# Reading a minibinder's interface with a GNAT acetyltransferase

The target, a GNAT family acetyltransferase from Microbacterium: MTPSVRPSRREDAETITALHAASRAFYYGESLRNSDAERSRLNMWTRFLAEPYRQTFVVDTPTGMAGFIHFRVPPEETEPVELVGLYVDPERIGQGIGSTLYIQFGRSLGGREAELEVWQGNERAQRFYQARGWVPTGRLRVGPDEQPFVTWRLSPDPVGL

The starting design, a 63-residue minibinder: SKDELLERMIEALEELLERNNDKNLPKGADRAYFFVFDFVDRGVKDPEKIYKKYLDYLKKLER

In silico complex, binder last:
């Protein structure tokens, strides 16, 4: 069965929160277990799923949610879309889930410029976005370690003249 | 300790959100959450330094 993409529902908040935590713990290798932090993560996703000018799409499978993508589409069309996060269940990496979600993001982008932040140590994400036309900028954000997050940009396909 | 600093970071964020709950969320509030989850999900080499930068960032959000 080919996985299908659907818009999120508010009821997805707990599942998305768990997937966000699991994906980041897998990738970064450390997590400070803390119940207040877990509640704060749920509060963030609950707010993001309810706020205007945000879109979230998920991929369901018979055994659970395989991934989600969240982005912000500002009402001012001169402001870039922000790809906030694209997360895939670590046990389902390599099954095209990320590409499937990204295709939906592209349809929603509508030719607008977009930006995202990618951790400098995340070479997998860098290759993924580079292959899709994103380029790093010179803008950095300090992270909790010595490796920063780099802002990457996707420009609409320019008319070459 | 890192646990104590994390609790203070979360408290500061929740107080900021409560003060702004009936108003538009400040632009850039996403990054306040990201500071917290980067602190939680990744090890920190200098927790005191990150905490200080985080508090400075929160002040800017309410300007």

The binder's second helix lies across the site. Its aromatic residues meet the target's M44 and V84, while its acidic residues pair with the target's R24, R41 and R54. Binder helix 1 runs beside target D36 and A37, and helix 3 approaches the stretch around target P144.

All structures and effects on binding here are computed, and none has been tested by experiment. Each variant is built from the incumbent, the best design so far, and compared with it.

## 1. D to V at position 22

Binder D22 sits in the loop after helix 1 and has no lasting contact with the target. The variant ranks about level with the starting design, which remains the incumbent. V22 only grazes target R47, and binder L6 loses touch with target N34. Position 22 seems too peripheral for a hydrophobic side chain to add much.

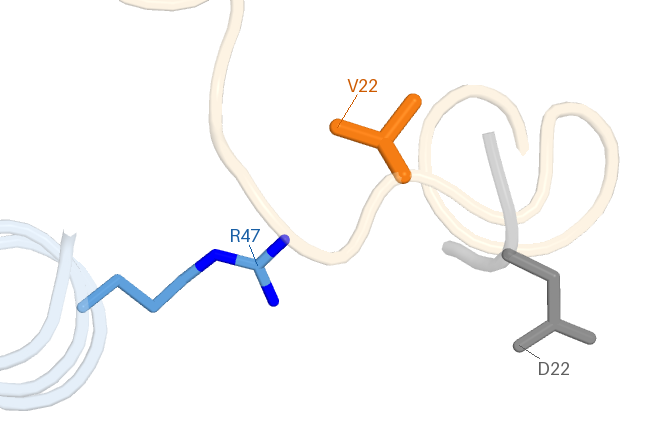
D to V at position 22 near target R47, with the old binder laid onto the new pose; in close-ups the old side chain is gray, the new one orange and target residues blue. Only one of the repeated predictions is pictured each time, with dashes for its possible hydrogen bonds; the text goes by what most predictions agree on, which may be fewer bonds.

## 2. I to K at position 50

Binder I50, in helix 3, lightly touches target V142 and G143. The mutation is expected to reduce affinity and is dropped. K50 finds no stable partner, and the salt bridge from binder D38 to target R141 disappears. A long, charged side chain probably suits this nonpolar patch less well than a branched hydrocarbon.

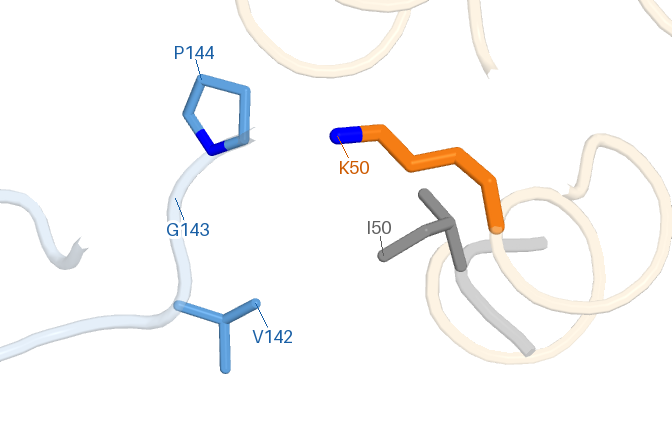
I to K at position 50, with target V142, G143 and P144.

## 3. N to I at position 20

Binder N20, in helix 1, makes no consistent contact with the target. Predicted affinity is essentially unchanged, so the incumbent stays. I20 does not engage the target either, which likely explains the indifference.

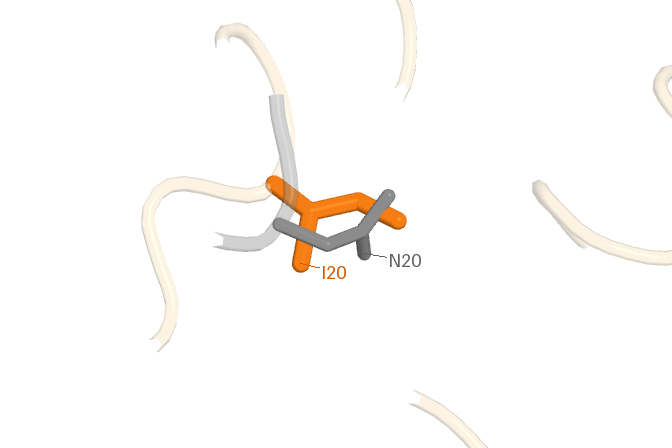
N to I at position 20, with no target residue close enough to draw.

## 4. E to R at position 7 and I to V at position 50

Binder E7, in helix 1, brushes target D36, while I50 skims target V142 and G143. This variant ranks higher and becomes the incumbent.

R7 forms a salt bridge with D36, replacing a meeting of two acids with complementary charges. V50 settles against target P144, as does binder F35, and binder L6 reaches target A37. Binder D38 loses its bridge to target R141, and binder R42 leaves P144. Both charge pairing and a snugger nonpolar fit could contribute, but their shares cannot be separated.

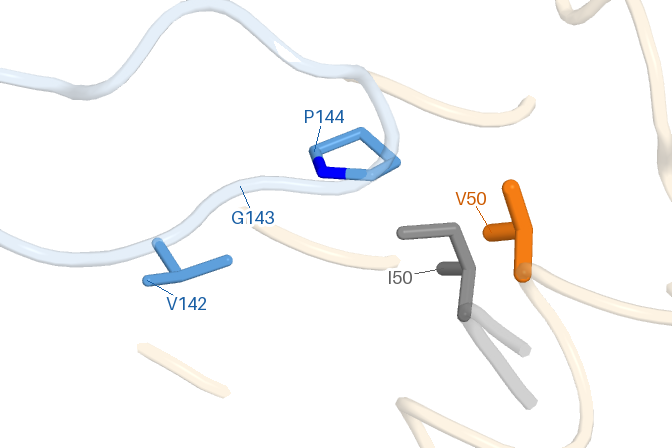
I to V at position 50, with target V142, G143 and P144.

## 5. F to A at position 34

Binder F34, in helix 2, rests against V84 on a target strand. The change is computed to be unfavorable and is not kept. A34 makes only a glancing contact with target R141. New contacts elsewhere, including a salt bridge from binder K49 to target E146, do not compensate, and binder E14 loses its bridge to target R39. Removing the ring probably leaves hydrophobic surface uncovered.

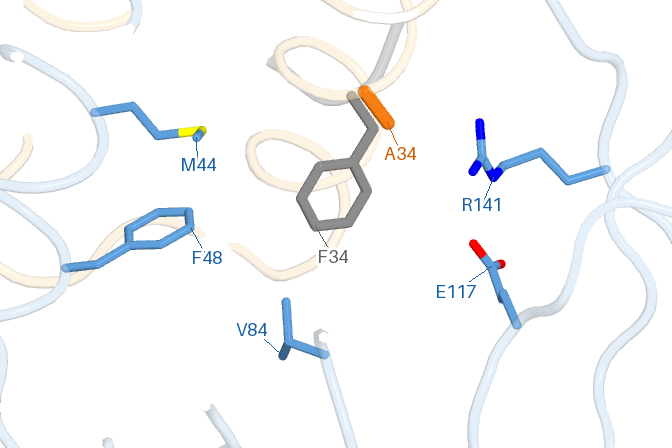
F to A at position 34, with target M44, F48, V84, E117 and R141.

## 6. F to W at position 35 and G to P at position 43

Binder F35, in helix 2, lies against target G143 and P144. G43, in the following loop, hydrogen-bonds through its backbone to target E30. Together the mutations leave the ranking about the same, and neither is adopted.

W35 only skims target R141 and V142, while P43 lightly touches target Y28, E30 and D145. The bridge from binder K49 to target E146 appears again. Both mutations may be neutral, or their effects may cancel.

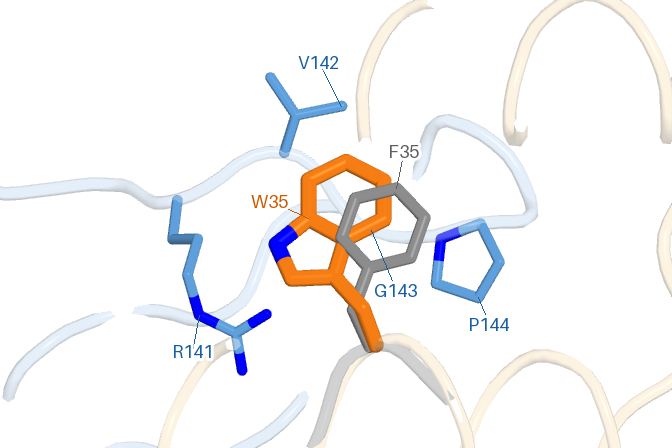
F to W at position 35, with target R141, V142, G143 and P144.

## 7. Y to G at position 33 and D to N at position 38

Both residues belong to binder helix 2. Y33 covers target M44, and D38 forms a salt bridge with target R24 while nestling against target P144 and F149. The variant ranks far lower and is discarded.

The model cannot place it reliably, so its contacts are unknown. Glycine removes a ring and tends to destabilize helices, while asparagine removes the charge that pairs with R24. Either could be responsible.

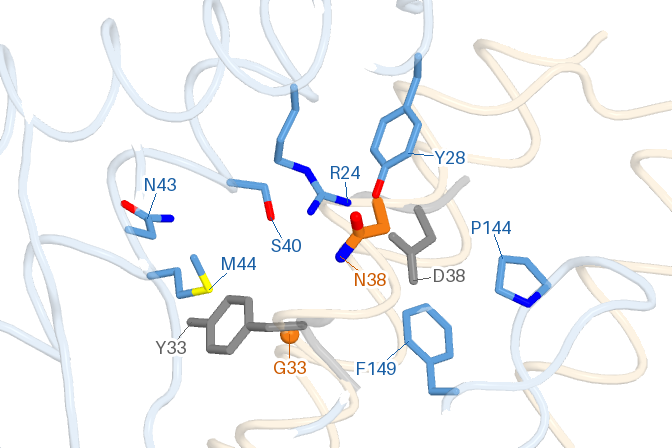
Y to G at position 33 and D to N at position 38, laid onto the earlier pose, with target residues including R24, M44, P144 and F149.

## 8. E to P at position 14 and D to E at position 38

Binder E14, in helix 1, bridges to target R39 and hydrogen-bonds to target N43. D38 pairs with target R24 beside P144 and F149. This combination is expected to reduce affinity sharply, and the incumbent stands.

No dependable binding arrangement emerges. Proline may disrupt helix 1, and glutamate, although still acidic, may be too long for the space at position 38.

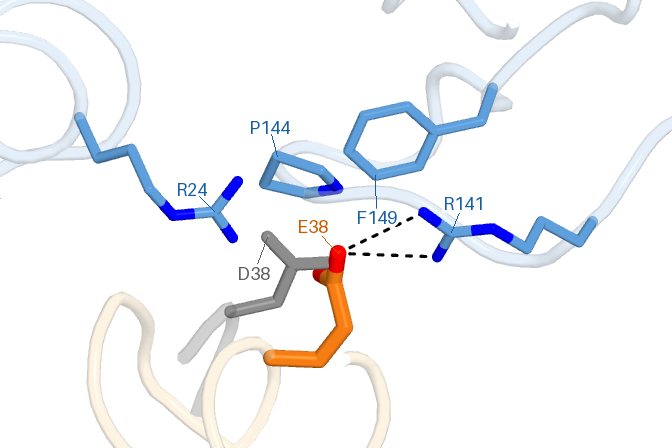
D to E at position 38, with target R24, R141, P144 and F149.

## 9. R to D at position 42 and G to L at position 43

Binder R42, in the loop after helix 2, lies against target Y28 and W119 and pairs with target D145. G43 makes its backbone hydrogen bond to target E30. The pair is computed to be strongly unfavorable and is rejected.

The variant's position on the target is uncertain. Aspartate would put a negative charge near D145 and lack arginine's reach toward the rings. Leucine might also crowd the turn.

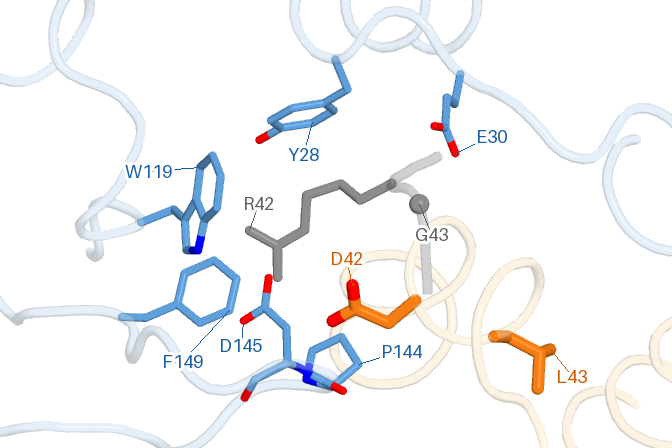
R to D at position 42 and G to L at position 43, laid onto the earlier pose, with target residues including Y28, E30, W119 and D145.

## 10. L to Y at position 6 and D to V at position 38

Binder L6, in helix 1, fits against target L32 and A37, while D38 holds its salt bridge to target R24. The variant falls far below the incumbent in rank and is set aside.

There is no trustworthy pose to inspect. Valine cannot pair with R24, and tyrosine may be too bulky at position 6. With a second mutation present, the loss cannot be assigned to position 38 alone.

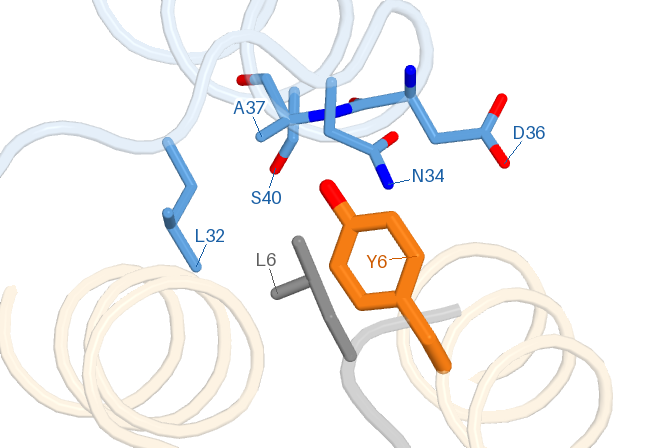
L to Y at position 6, with target L32, N34, D36, A37 and S40.

## 11. K to R at position 2 and R to E at position 42

Binder K2, at the start of helix 1, leans on target L32. R42 contacts target Y28, W119 and D145. These mutations are expected to hurt binding and are not retained.

R2 merely brushes target E30 and L32. E42 keeps Y28 but loses W119 and the salt bridge to D145. The charge reversal is a plausible cause, consistent with variant 9, though neither variant isolates it.

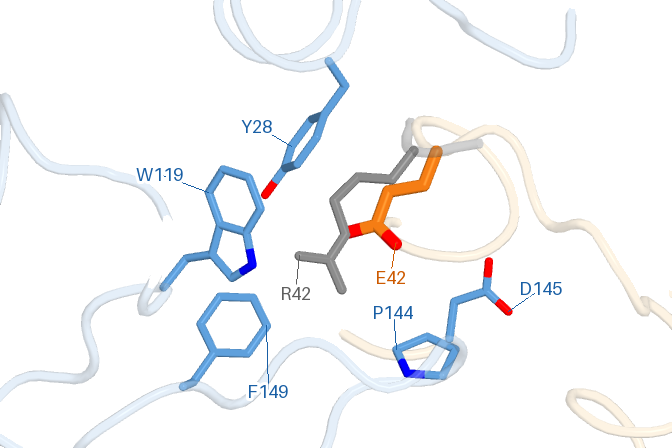
R to E at position 42, with target Y28, W119, P144, D145 and F149.

## 12. L to I at position 25 and F to V at position 35

Binder L25, in the loop before helix 2, has no persistent target contact in the incumbent. F35 lies against target G143 and P144. The variant ranks much lower, so the incumbent holds.

Neither new residue engages the target. Binder L6 also loses target L32, and the salt bridges from binder E14 and R31 to target R39 and E82, respectively, break. Some packing is gained elsewhere, but valine may be too short to replace the ring at position 35. An effect of I25 on the loop remains possible.

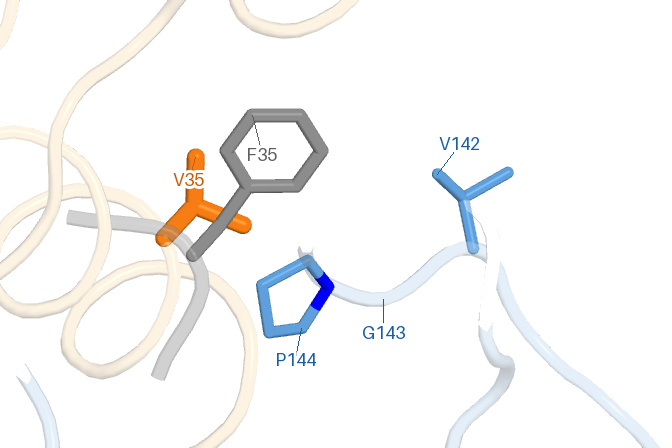
F to V at position 35, with target V142, G143 and P144.

## 13. D to F at position 38

Binder D38 pairs with target R24 and sits against target P144 and F149. This mutation is expected to reduce affinity greatly and is discarded.

F38 contacts target W119 and P144, but the R24 bridge is gone, as is the one from binder R7 to target D36. Here the change at position 38 is isolated, and aromatic packing appears a poor substitute for a compact acid. That reading also fits the paired variants carrying N, E or V.

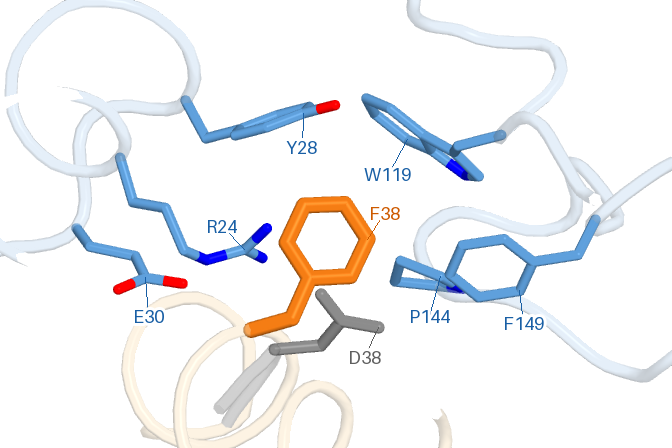
D to F at position 38, with target residues including R24, W119, P144 and F149.

## 14. V to L at position 36

Binder V36, in helix 2, is in marginal contact with target S40. The mutation is expected to enhance affinity, and the variant becomes the incumbent.

L36 touches S40 just as lightly, while binder R31 gains packing against target E117. The direct contacts do little to explain the result. Leucine favors helices more than valine does and may steady this one.

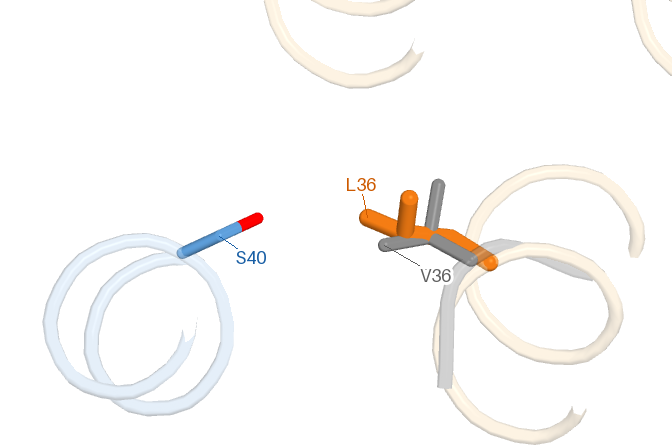
V to L at position 36, with target S40.

## 15. L to R at position 17 and K to N at position 27

Binder L17, in helix 1, grazes target R47, and loop residue K27 grazes target R72. The variant ranks lower and is not carried forward.

N27 gains a hydrogen bond to R72, but R17 presses against R47, bringing positive charges together. Binder K2 also loses target L32, and binder F34 loses target F48. Repulsion and lost packing may outweigh the new bond.

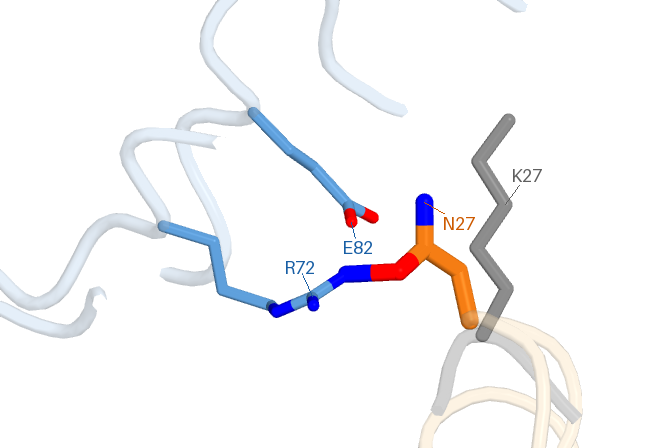
K to N at position 27, with target R72 and E82.

## 16. I to Y at position 10

Binder I10, in helix 1, sits against D36 and S40 on a target helix. Tyrosine is computed to be unfavorable, so isoleucine stays.

Y10 contacts target R39, S40 and N43 and hydrogen-bonds to N43, but no longer covers D36. The new contacts alone would not suggest a loss. Perhaps the larger ring fits less comfortably between the helices.

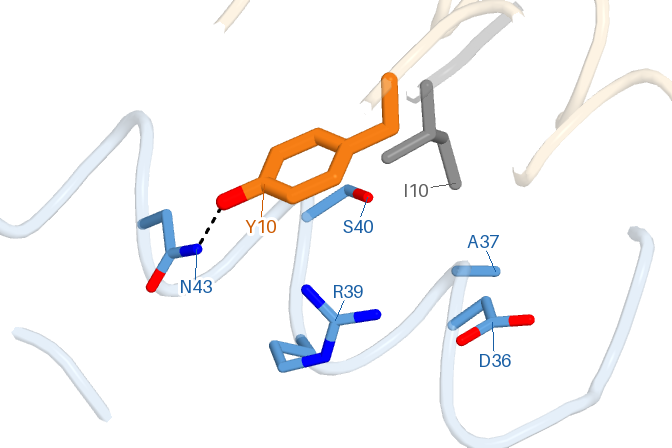
I to Y at position 10, with target D36, A37, R39, S40 and N43.

## 17. A to I at position 29 and G to P at position 43

Binder A29, in helix 2, has no regular target contact, and G43 now only brushes target E30. The pair is expected to help binding and gives a new incumbent.

I29 reaches lightly toward target F48 and R54, and P43 rests against E30. Binder E14 and Y33 gain a salt bridge and a hydrogen bond, respectively, to target R47, while binder F34 leaves F48. Proline may stiffen the loop as isoleucine adds nonpolar bulk. Since P43 with W35 brought no gain, proline cannot simply take the credit.

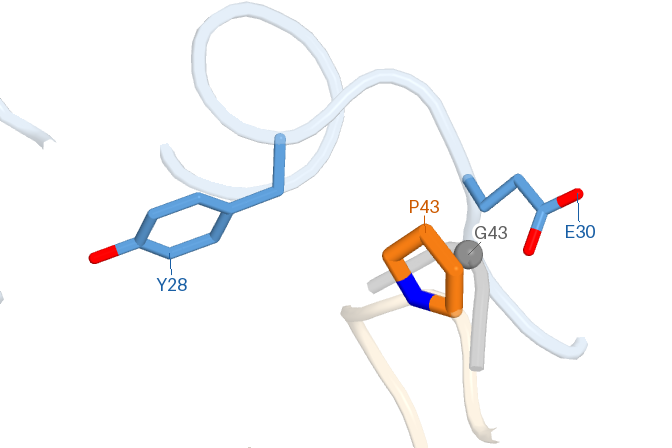
G to P at position 43, with target Y28 and E30.

## 18. R to E at position 7 and P to G at position 43

Binder R7 now only skims target D36, and P43 rests against target E30. Restoring both starting residues lowers the rank, so R7 and P43 remain.

E7 puts like charges together at D36, and G43 has no stable contact. Binder helix 1 also loses its bridge from E14 to target R47 and rearranges its packing around target A37 and S40. Repulsion, a looser loop or both could explain the decline.

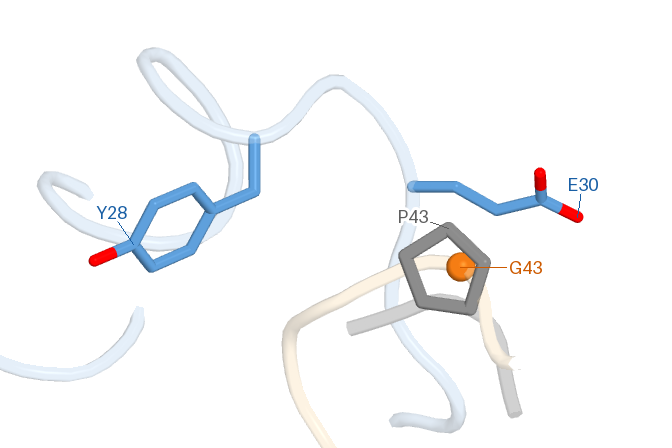
P to G at position 43, with target Y28 and E30.

## The resulting design

The best design overall is variant 17: SKDELLRRMIEALEELLERNNDKNLPKGIDRAYFFLFDFVDRPVKDPEKVYKKYLDYLKKLER

It carries E to R at position 7, A to I at position 29, V to L at position 36, G to P at position 43 and I to V at position 50. It ranks far higher than the start, and its interface is predicted with confidence.

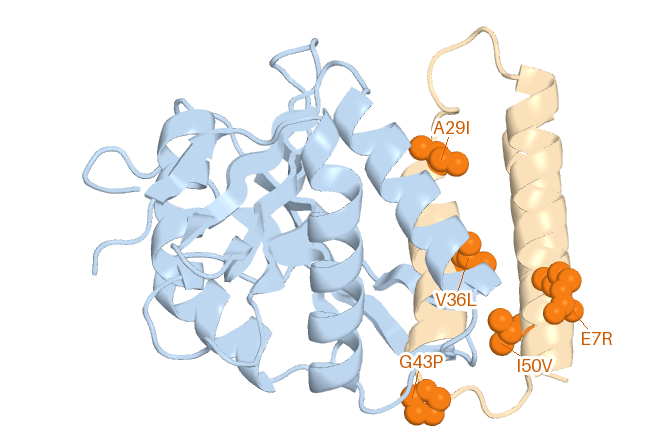
The whole final complex, with the target pale blue, the binder pale orange and side chains that differ from the start as orange spheres.

## What the predictions favor

Binder helix 2 carries the interface. The predictions favor aspartate at position 38, facing target R24, and phenylalanine at position 34, over target V84. Paired variants also support an aromatic ring at position 35, near target P144, and arginine at position 42, beside target Y28 and W119. Binder Y33 and F37 cover target M44, while binder D30, R31 and D41 supply salt bridges, although none of these was tested alone.

Around this core, the predictions favor aliphatic side chains: isoleucine at binder position 10, leucine at 36, and valine or isoleucine at 50. Arginine at 7, isoleucine at 29 and proline at 43 are supported only in combinations.

The changes to avoid are replacing binder D38, shrinking the rings of helix 2, and introducing tyrosine at position 10 or lysine at position 50. Like charges beside target D36, R47 or D145 also appear unwelcome, even when other contacts are gained.